A phenylalanine on a helix of the target sits amid the site considered here, with nonpolar side chains from neighbouring strands on one side and charged helix residues on the other. The target is the tRNA threonylcarbamoyladenosine biosynthesis protein TsaE from Candidatus Saccharibacteria, and its partner is a 78-residue minibinder.

Target sequence: MILRTEQEMVGFGEELARTLKAPEVIELTGDVGVGKTTITKGIAKGLGVADEVTSPSFTLSKQYNFPDGKLVHYDFYRLQEVGIMSEDLMENVEDEKTITVIEWADSVKDLLPEGHKRFLIKLLDDGTREVTSL

Starting binder: MDEELYKLLDKLAAKDPDAGRPGRLREAFERVEAGTPTDDDLQYMRRLVERYENDRDAILQVAAMRFALRNYERRRNQ

Computed backbone of the complex, before any changes:
């Protein structure tokens, strides 16, 4: 899927959210600044999250309520050791009302459910983004 | 240009009982994105969205079709 603007990235994330059903684990893969958090904002909007979604940064995760459940947004860019986060992550990926979005999942891949959904975001030469399934 | 998505759309259409000719869905999607869909293109894409909206192997394809239809409808209402 080729997306030309930040507005299109958010809009696509909104439509992606309408295809999701808790419990769901989504891995977003791509380089720094490619738009992983921008798609996550779209997903949050499509689920009905009222609060502003921002990168978790130092906290490694943030949780957001919506009418039918919760969105948990992980960013493991700074994670050096999974230990403390393993129980929190495993609890959330199994929870019947939780949609989990994970950026930089390499360090936690072994903790994720089999067949979790993986999307790759690439920056193309013309400045557009391509979203594909892995 | 969107070759990976088009391969996925072709595969989804091939397993649908109303598949028709090869490339029907890909061509319909292209026309929707270009703003030149036929009524048959719109009806066909909307039917596939509804039929496959709960298919866990079609998440990207359904989201892409919904997004393309949404953009077409919004442009037409401006």
């Amino acid at each position: 899927m080729i997306l030309r603007t930040e507005q299109e990235m958010v809009g696509f994330g909104e439509e992606l959210a309408r295809t999701l059903k808790a419990p769901e684990v989504i891995e977003l893969t791509g380089d720094v600044g490619v738009g992983k958090t921008t798609i996550t904002k779209g997903i949050a909007k499509g689920l009905g999250v009222a609060d502003e979604v921002t990168s978790p940064s130092f906290t490694l995760s943030k949780q957001y309520n919506f009418p039918d459940g919760k969105l948990v947004h992980y960013d493991f860019y700074r994670l050096q050791e999974v230990g403390i986060m393993s129980e929190d992550l495993m609890e959330n990926v199994e929870d019947e009302k939780t949609i989990t979005v994970i950026e930089w999942a390499d360090s936690v891949k072994d903790l994720l459910p089999e067949g979790h959904k993986r999307f790759l975001i690439k920056l193309l030469d013309d400045g557009t983004r391509e979203v594909t399934s892995l | 240009m969107d070759e990976e998505l088009y391969k996925l759309l072709d595969k989804l259409a091939a397993k649908d009982p109303d598949a028709g000719r090869p490339g029907r869905l890909r061509e319909a999607f292209e026309r929707v994105e270009a703003g030149t869909p036929t009524d048959d293109d719109l009806q066909y894409m909307r039917r596939l969205v509804e039929r496959y909206e709960n298919d866990r192997d079609a998440i990207l394809q359904v989201a892409a079709m919904r997004f393309a239809l949404r953009n077409y409808e919004r442009r037409r209402n401006q």

That phenylalanine is target F12, and the binder faces it with its fourth helix. All structures and outcomes here are computed for the interface, not measured. Each step makes substitutions in the working design, the best binder so far.

Problem: On binder helix 4, L60 rests against target F12, F119, T132 and S133, and V62 against target T19. What do L60F and V62I do?

Solution: The pair is predicted to bind better and enters the working design. F60 keeps the leucine's partners and adds target V131, while I62 stays on T19, now joined by binder I59. The ring probably fills this nonpolar patch more fully, though either substitution could be responsible.

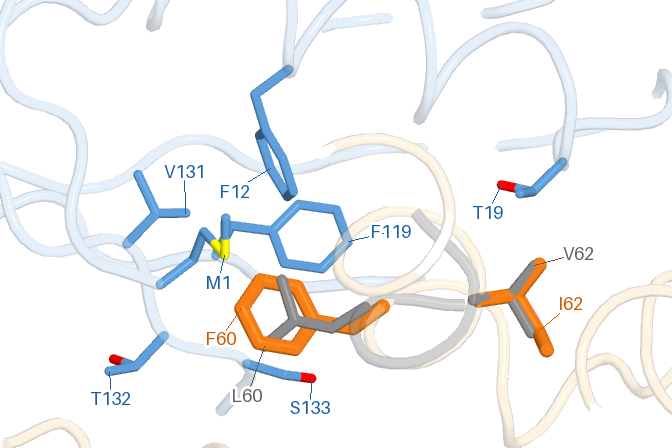
L60F and V62I, with old side chains gray, new ones orange, and target residues including F12, T19, F119 and V131 blue. Each close-up shows one of several predicted models, with close polar atoms joined by dashes; the discussion ignores those that don't recur across predictions.

Problem: Binder F60 now covers that patch, and R70, further along the helix, forms salt bridges with target E14 and E15. How do F60V and R70K fare?

Solution: They are predicted to be very damaging and are dropped. The binder cannot be placed reliably on the target. Valine may be too small for the patch, and lysine may bridge the glutamates less well.

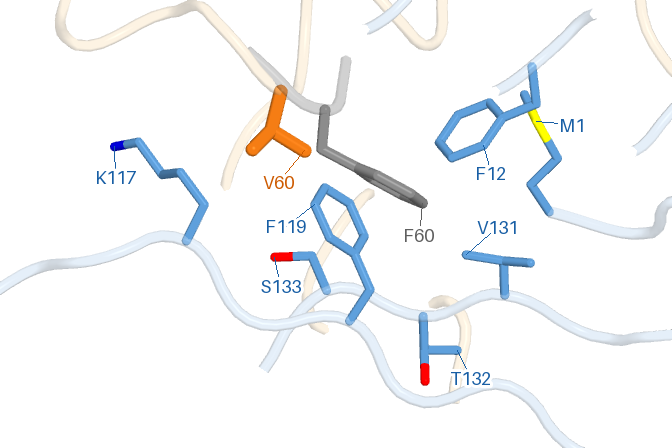
F60V beside target F12, F119 and V131.

Problem: Binder loop residue R56 pairs with target E24 and hydrogen-bonds to T19 and K117. What if R56E accompanies F60I, at the patch around target F12?

Solution: Predicted binding is far worse, with no dependable pose. Glutamate would put a negative charge near E24, and isoleucine may lack the ring's reach. Neither is kept.

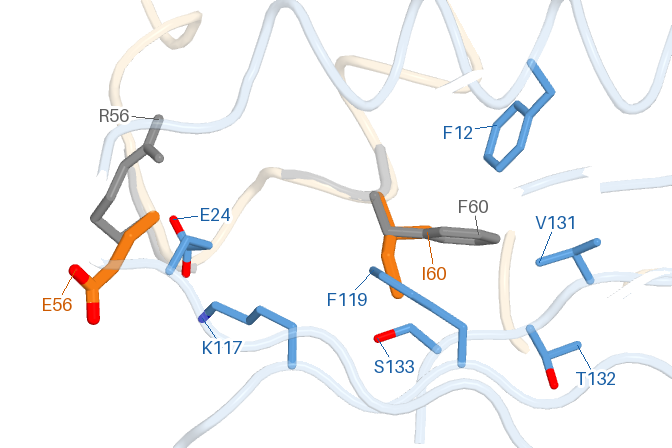
F60I and R56E laid onto the earlier pose, with target F12, E24, K117 and F119.

Problem: Binder D2, near the chain's start, hydrogen-bonds to the backbone of target M1 but lies near acidic E130. On helix 4, R66 leans on target E15 and the like-charged R18. What follows from D2A and R66K?

Solution: This variant is predicted to bind worse and is set aside. A2 gives up target M1, K66 retains only E15, and binder I59 leaves T19. The lost contacts seem to outweigh any relief from repulsion.

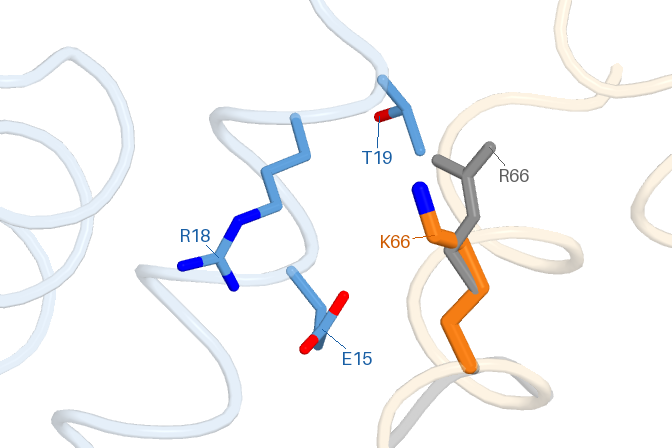
R66K with target E15, R18 and T19.

Problem: Binder R21, in a loop, and R74, on helix 4, have no lasting contact with the target. What comes of R21P and R74E?

Solution: They are predicted to be harmless, but bring no gain and are not adopted. The new residues also stay off the target, which probably explains it.

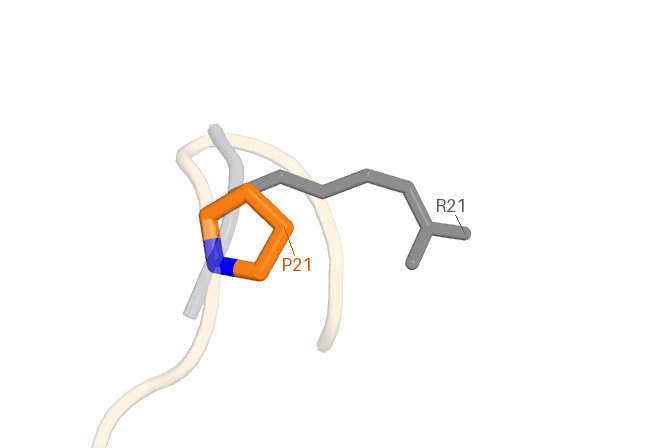
R21P, with no target residue near enough to draw.

Problem: Binder R56 still pairs with target E24, and F60 lies against target F12 and F119. How does R56E do alongside F60M?

Solution: The combination is predicted to be very harmful and is discarded. E56 loses the salt bridge and the T19 bond, keeping only its backbone bond to K117. M60 holds most of the patch, trading target T132 for M1. Charge reversal is a plausible cause, but loss of the ring may contribute.

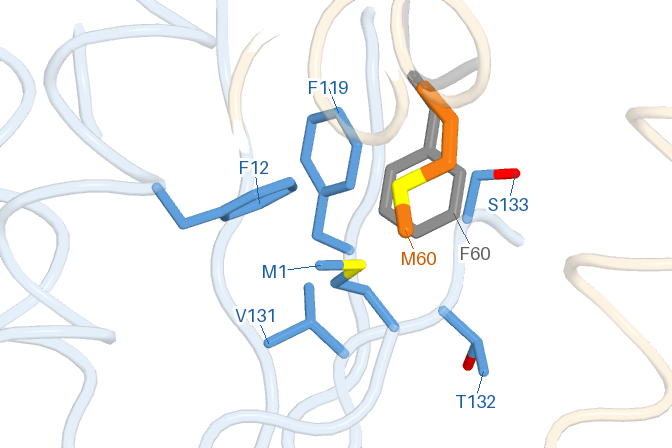
F60M among target M1, F12, F119 and V131.

Problem: On helix 4, binder F67 nestles among target M1, L3, E8, G11, F12 and E15, while R70 pairs with E14 and E15. What is the effect of F67D and R70M?

Solution: Binding is predicted to be much worse, so both are rejected. No convincing complex emerges. Aspartate probably suits this partly nonpolar, glutamate-edged hollow poorly, and methionine cannot form salt bridges.

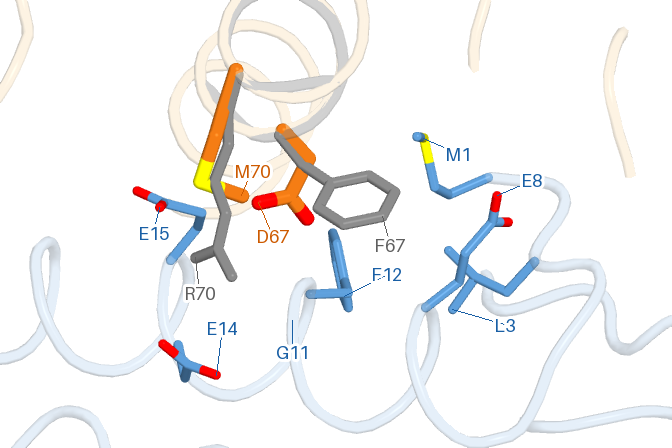
F67D and R70M laid onto the earlier pose, with target E8, F12, E14 and E15.

Problem: What happens when binder R56, the salt-bridge partner of target E24, changes alone through R56Y?

Solution: The substitution is predicted to be harmful, and arginine stays. Y56 hydrogen-bonds to E24, lies against E24 and K117, and keeps the backbone bond. These contacts apparently do not make up for the arginine in the case of this bulky ring.

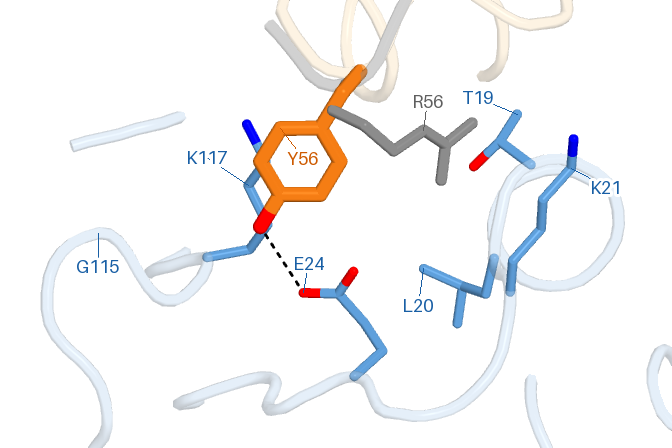
R56Y near target T19, E24 and K117.

Problem: Binder E4, on helix 1, only grazes target T132. What does E4Q bring?

Solution: It is predicted to be advantageous and joins the working design. Q4 settles against T132 and S133 and hydrogen-bonds to the S133 backbone, while binder F60 gains target M1. An amide can donate a hydrogen bond, and being neutral may ease its approach to the target's C-terminal end.

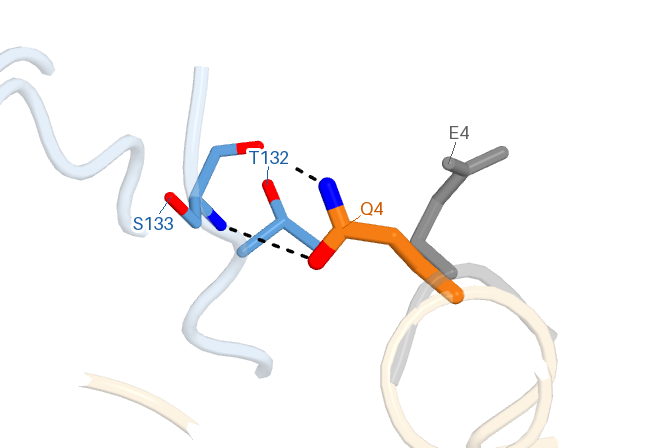
E4Q beside target T132 and S133.

Problem: The binder's own M1 brushes target I2 and E130, and its R56 holds target E24 and K117. How do M1G and R56H fare?

Solution: Together they are predicted to bind better, and both carry forward. G1 remains marginal. H56 hydrogen-bonds to E24, rests against E24 and K117, and keeps the backbone bond, while binder R66 gains a hydrogen bond to target T19. Tyrosine makes the same kinds of contact at 56, so those alone do not explain the gain. The smaller ring may fit better, or M1G may contribute.

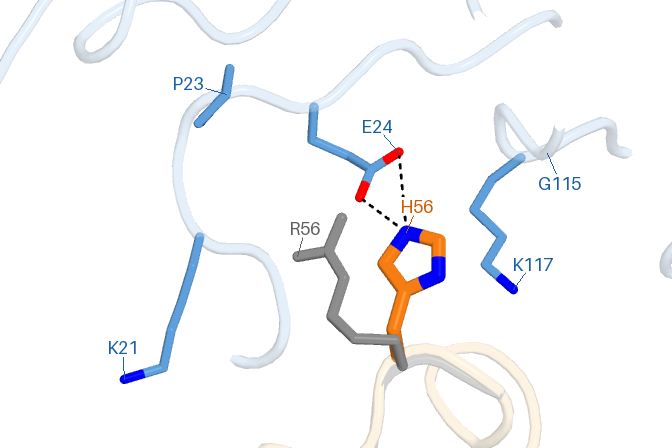
R56H near target K21, E24 and K117.

Problem: Binder E33, on helix 2, skims target M1, and F67 fills the hollow beside target G11 and F12. What do E33W and F67N do?

Solution: The pair is predicted to be severely damaging and is left behind. The binder's placement becomes uncertain. Losing the ring at 67 is the likelier cause, although tryptophan's bulk could also interfere.

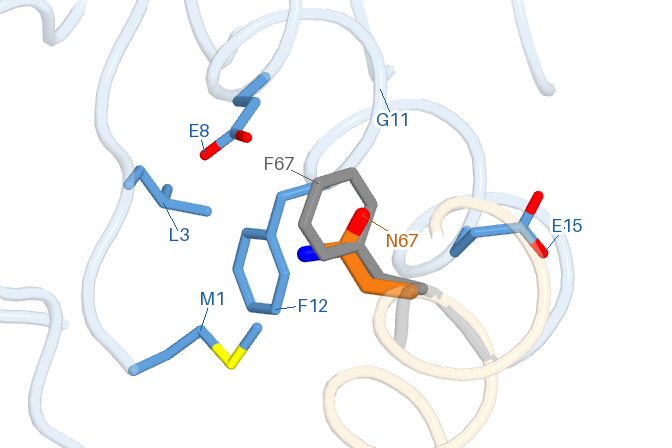
F67N laid onto the earlier pose, with target L3, G11 and F12.

Problem: Binder A63 sits against target F12 and L16, one helical turn from F67 in its hollow. What results from A63Y and F67Y?

Solution: This design is predicted to bind far worse and is not kept. It has no trustworthy pose. Tyrosine probably overcrowds the alanine's space, and the added hydroxyl at 67 may also lack room.

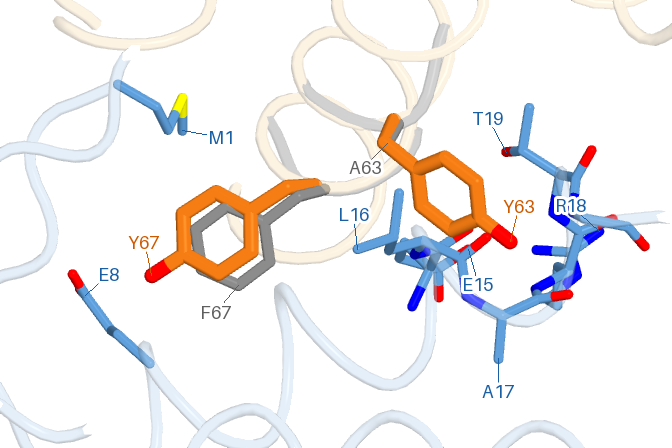
F67Y and A63Y laid onto the earlier pose, with target E8, E15, L16 and T19.

Problem: Binder D57, in the loop before helix 4, now makes only slight contact with target K117. What about D57M?

Solution: Predicted binding is worse, so aspartate remains. M57 is just as peripheral, and binder R66 loses its bond to target T19. A negative charge near the lysine may be useful, but the local contacts offer no clear explanation.

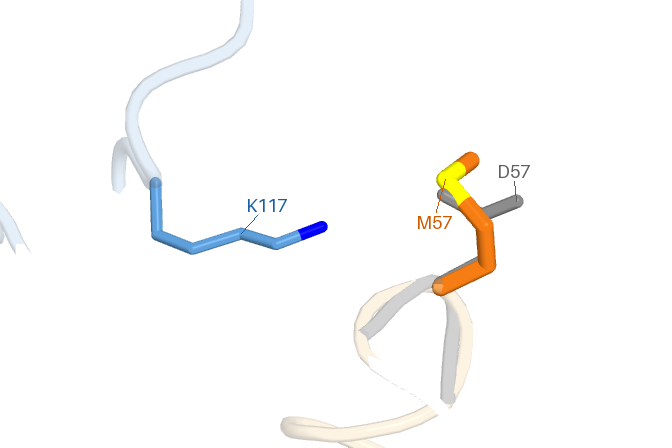
D57M beside target K117.

Problem: Binder I59, early in helix 4, lies against target T19, L20 and K117, while E33 hardly reaches target M1. How do E33L and I59T turn out?

Solution: They are predicted to be harmful and are dropped. L33 stays at the margin, T59 keeps only K117, and binder H56 loses its side-chain contacts with E24 and K117. Smaller, polar threonine probably loosens this corner of the interface.

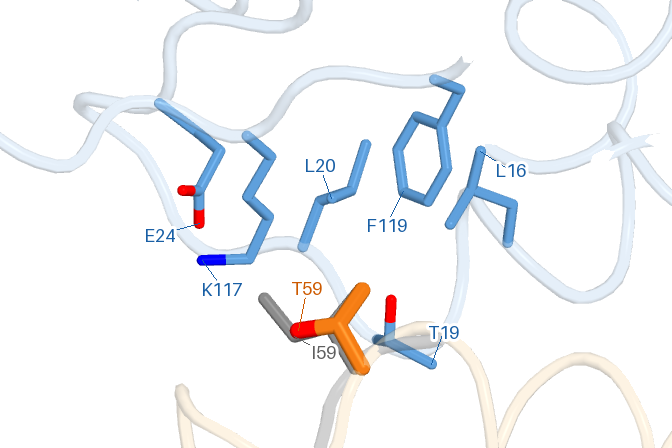
I59T with target T19, L20, E24 and K117.

Problem: Binder E30, on helix 2, has no consistent target partner. What does E30I change?

Solution: It is predicted to be tolerated, without benefit, and the working design stands. I30 finds no partner either, presumably leaving the interface much as it is.

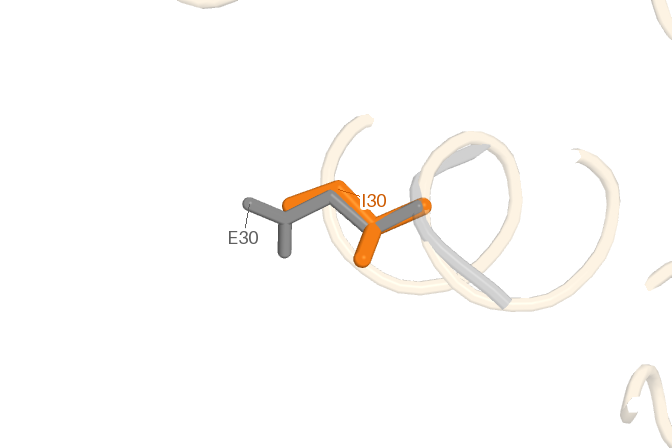
E30I, with no target residue within drawing range.

Problem: Binder F60 spans target M1, F12, F119, V131, T132 and S133. What is the effect of F60E alone?

Solution: It is predicted to be highly damaging, and phenylalanine stays. No reliable bound arrangement remains, probably because a charge replaces a ring on a largely nonpolar surface.

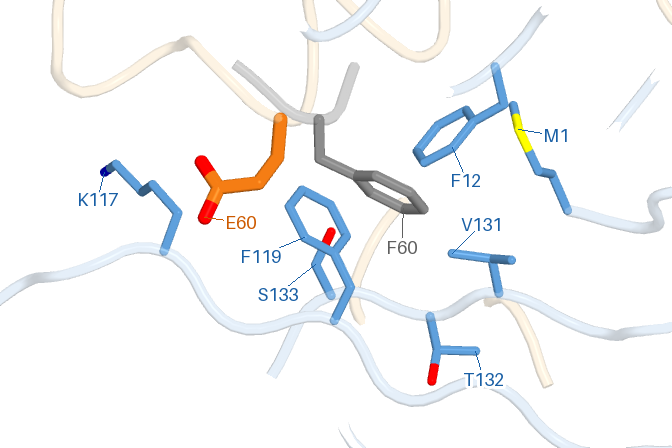
F60E among target M1, F12, F119 and V131.

Problem: Binder I59 meets target T19, L20 and K117, and R66 reaches target E15, R18 and T19. What follows from I59T with R66H?

Solution: The variant is predicted to bind far worse and is rejected. T59 loses L20, and H66 hydrogen-bonds to E15 but leaves R18 and T19. Elsewhere, binder N54 loses its bond to target K21, H56 its packing against E24, and R70 its salt bridge to E14 as it nears the like-charged R18. Shortening both side chains seems to disturb contacts all along the helix.

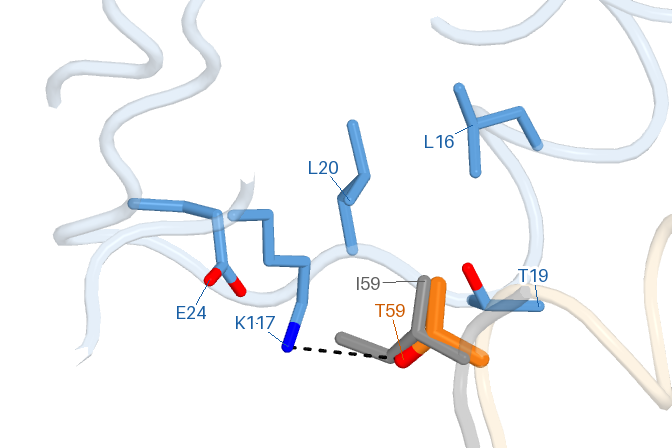
I59T beside target L16, T19, L20 and K117.

The best design overall carries M1G, E4Q, R56H, L60F and V62I, and is predicted to bind far better than the start, with a confidently modelled interface.

Final binder: GDEQLYKLLDKLAAKDPDAGRPGRLREAFERVEAGTPTDDDLQYMRRLVERYENDHDAIFQIAAMRFALRNYERRRNQ

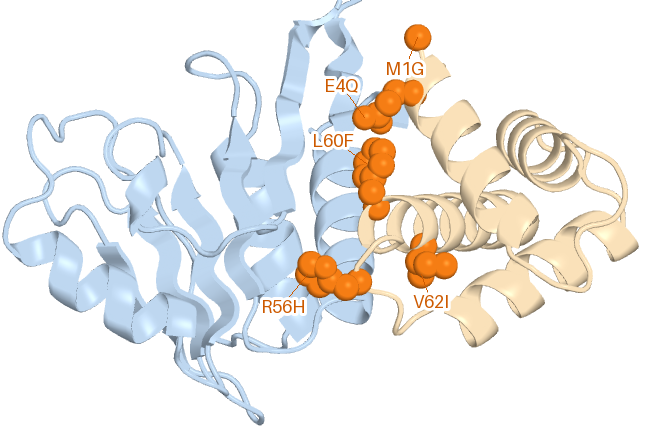
The final complex, with the target pale blue, the binder pale orange, and side chains that differ from the start as orange spheres.

The predictions favor a binder whose fourth helix surrounds target F12 with phenylalanines at 60 and 67 and a small alanine at 63. Isoleucines at 59 and 62 extend this nonpolar face toward target T19 and L20, and long arginines at 66 and 70 serve the polar edge around target E15. Of these positions, only 60 is tested alone.

At the rim, the predictions favor binder glutamine at 4 for the target S133 backbone, aspartate at 57, and histidine at 56 facing target E24, the last tested only with M1G. They disfavor an acid at 60, tyrosine at 56 and, on the evidence of paired substitutions, an acid at 56, smaller residues at 60, polar ones at 59 or 67, bulk at 63, and shorter side chains at 66 or 70.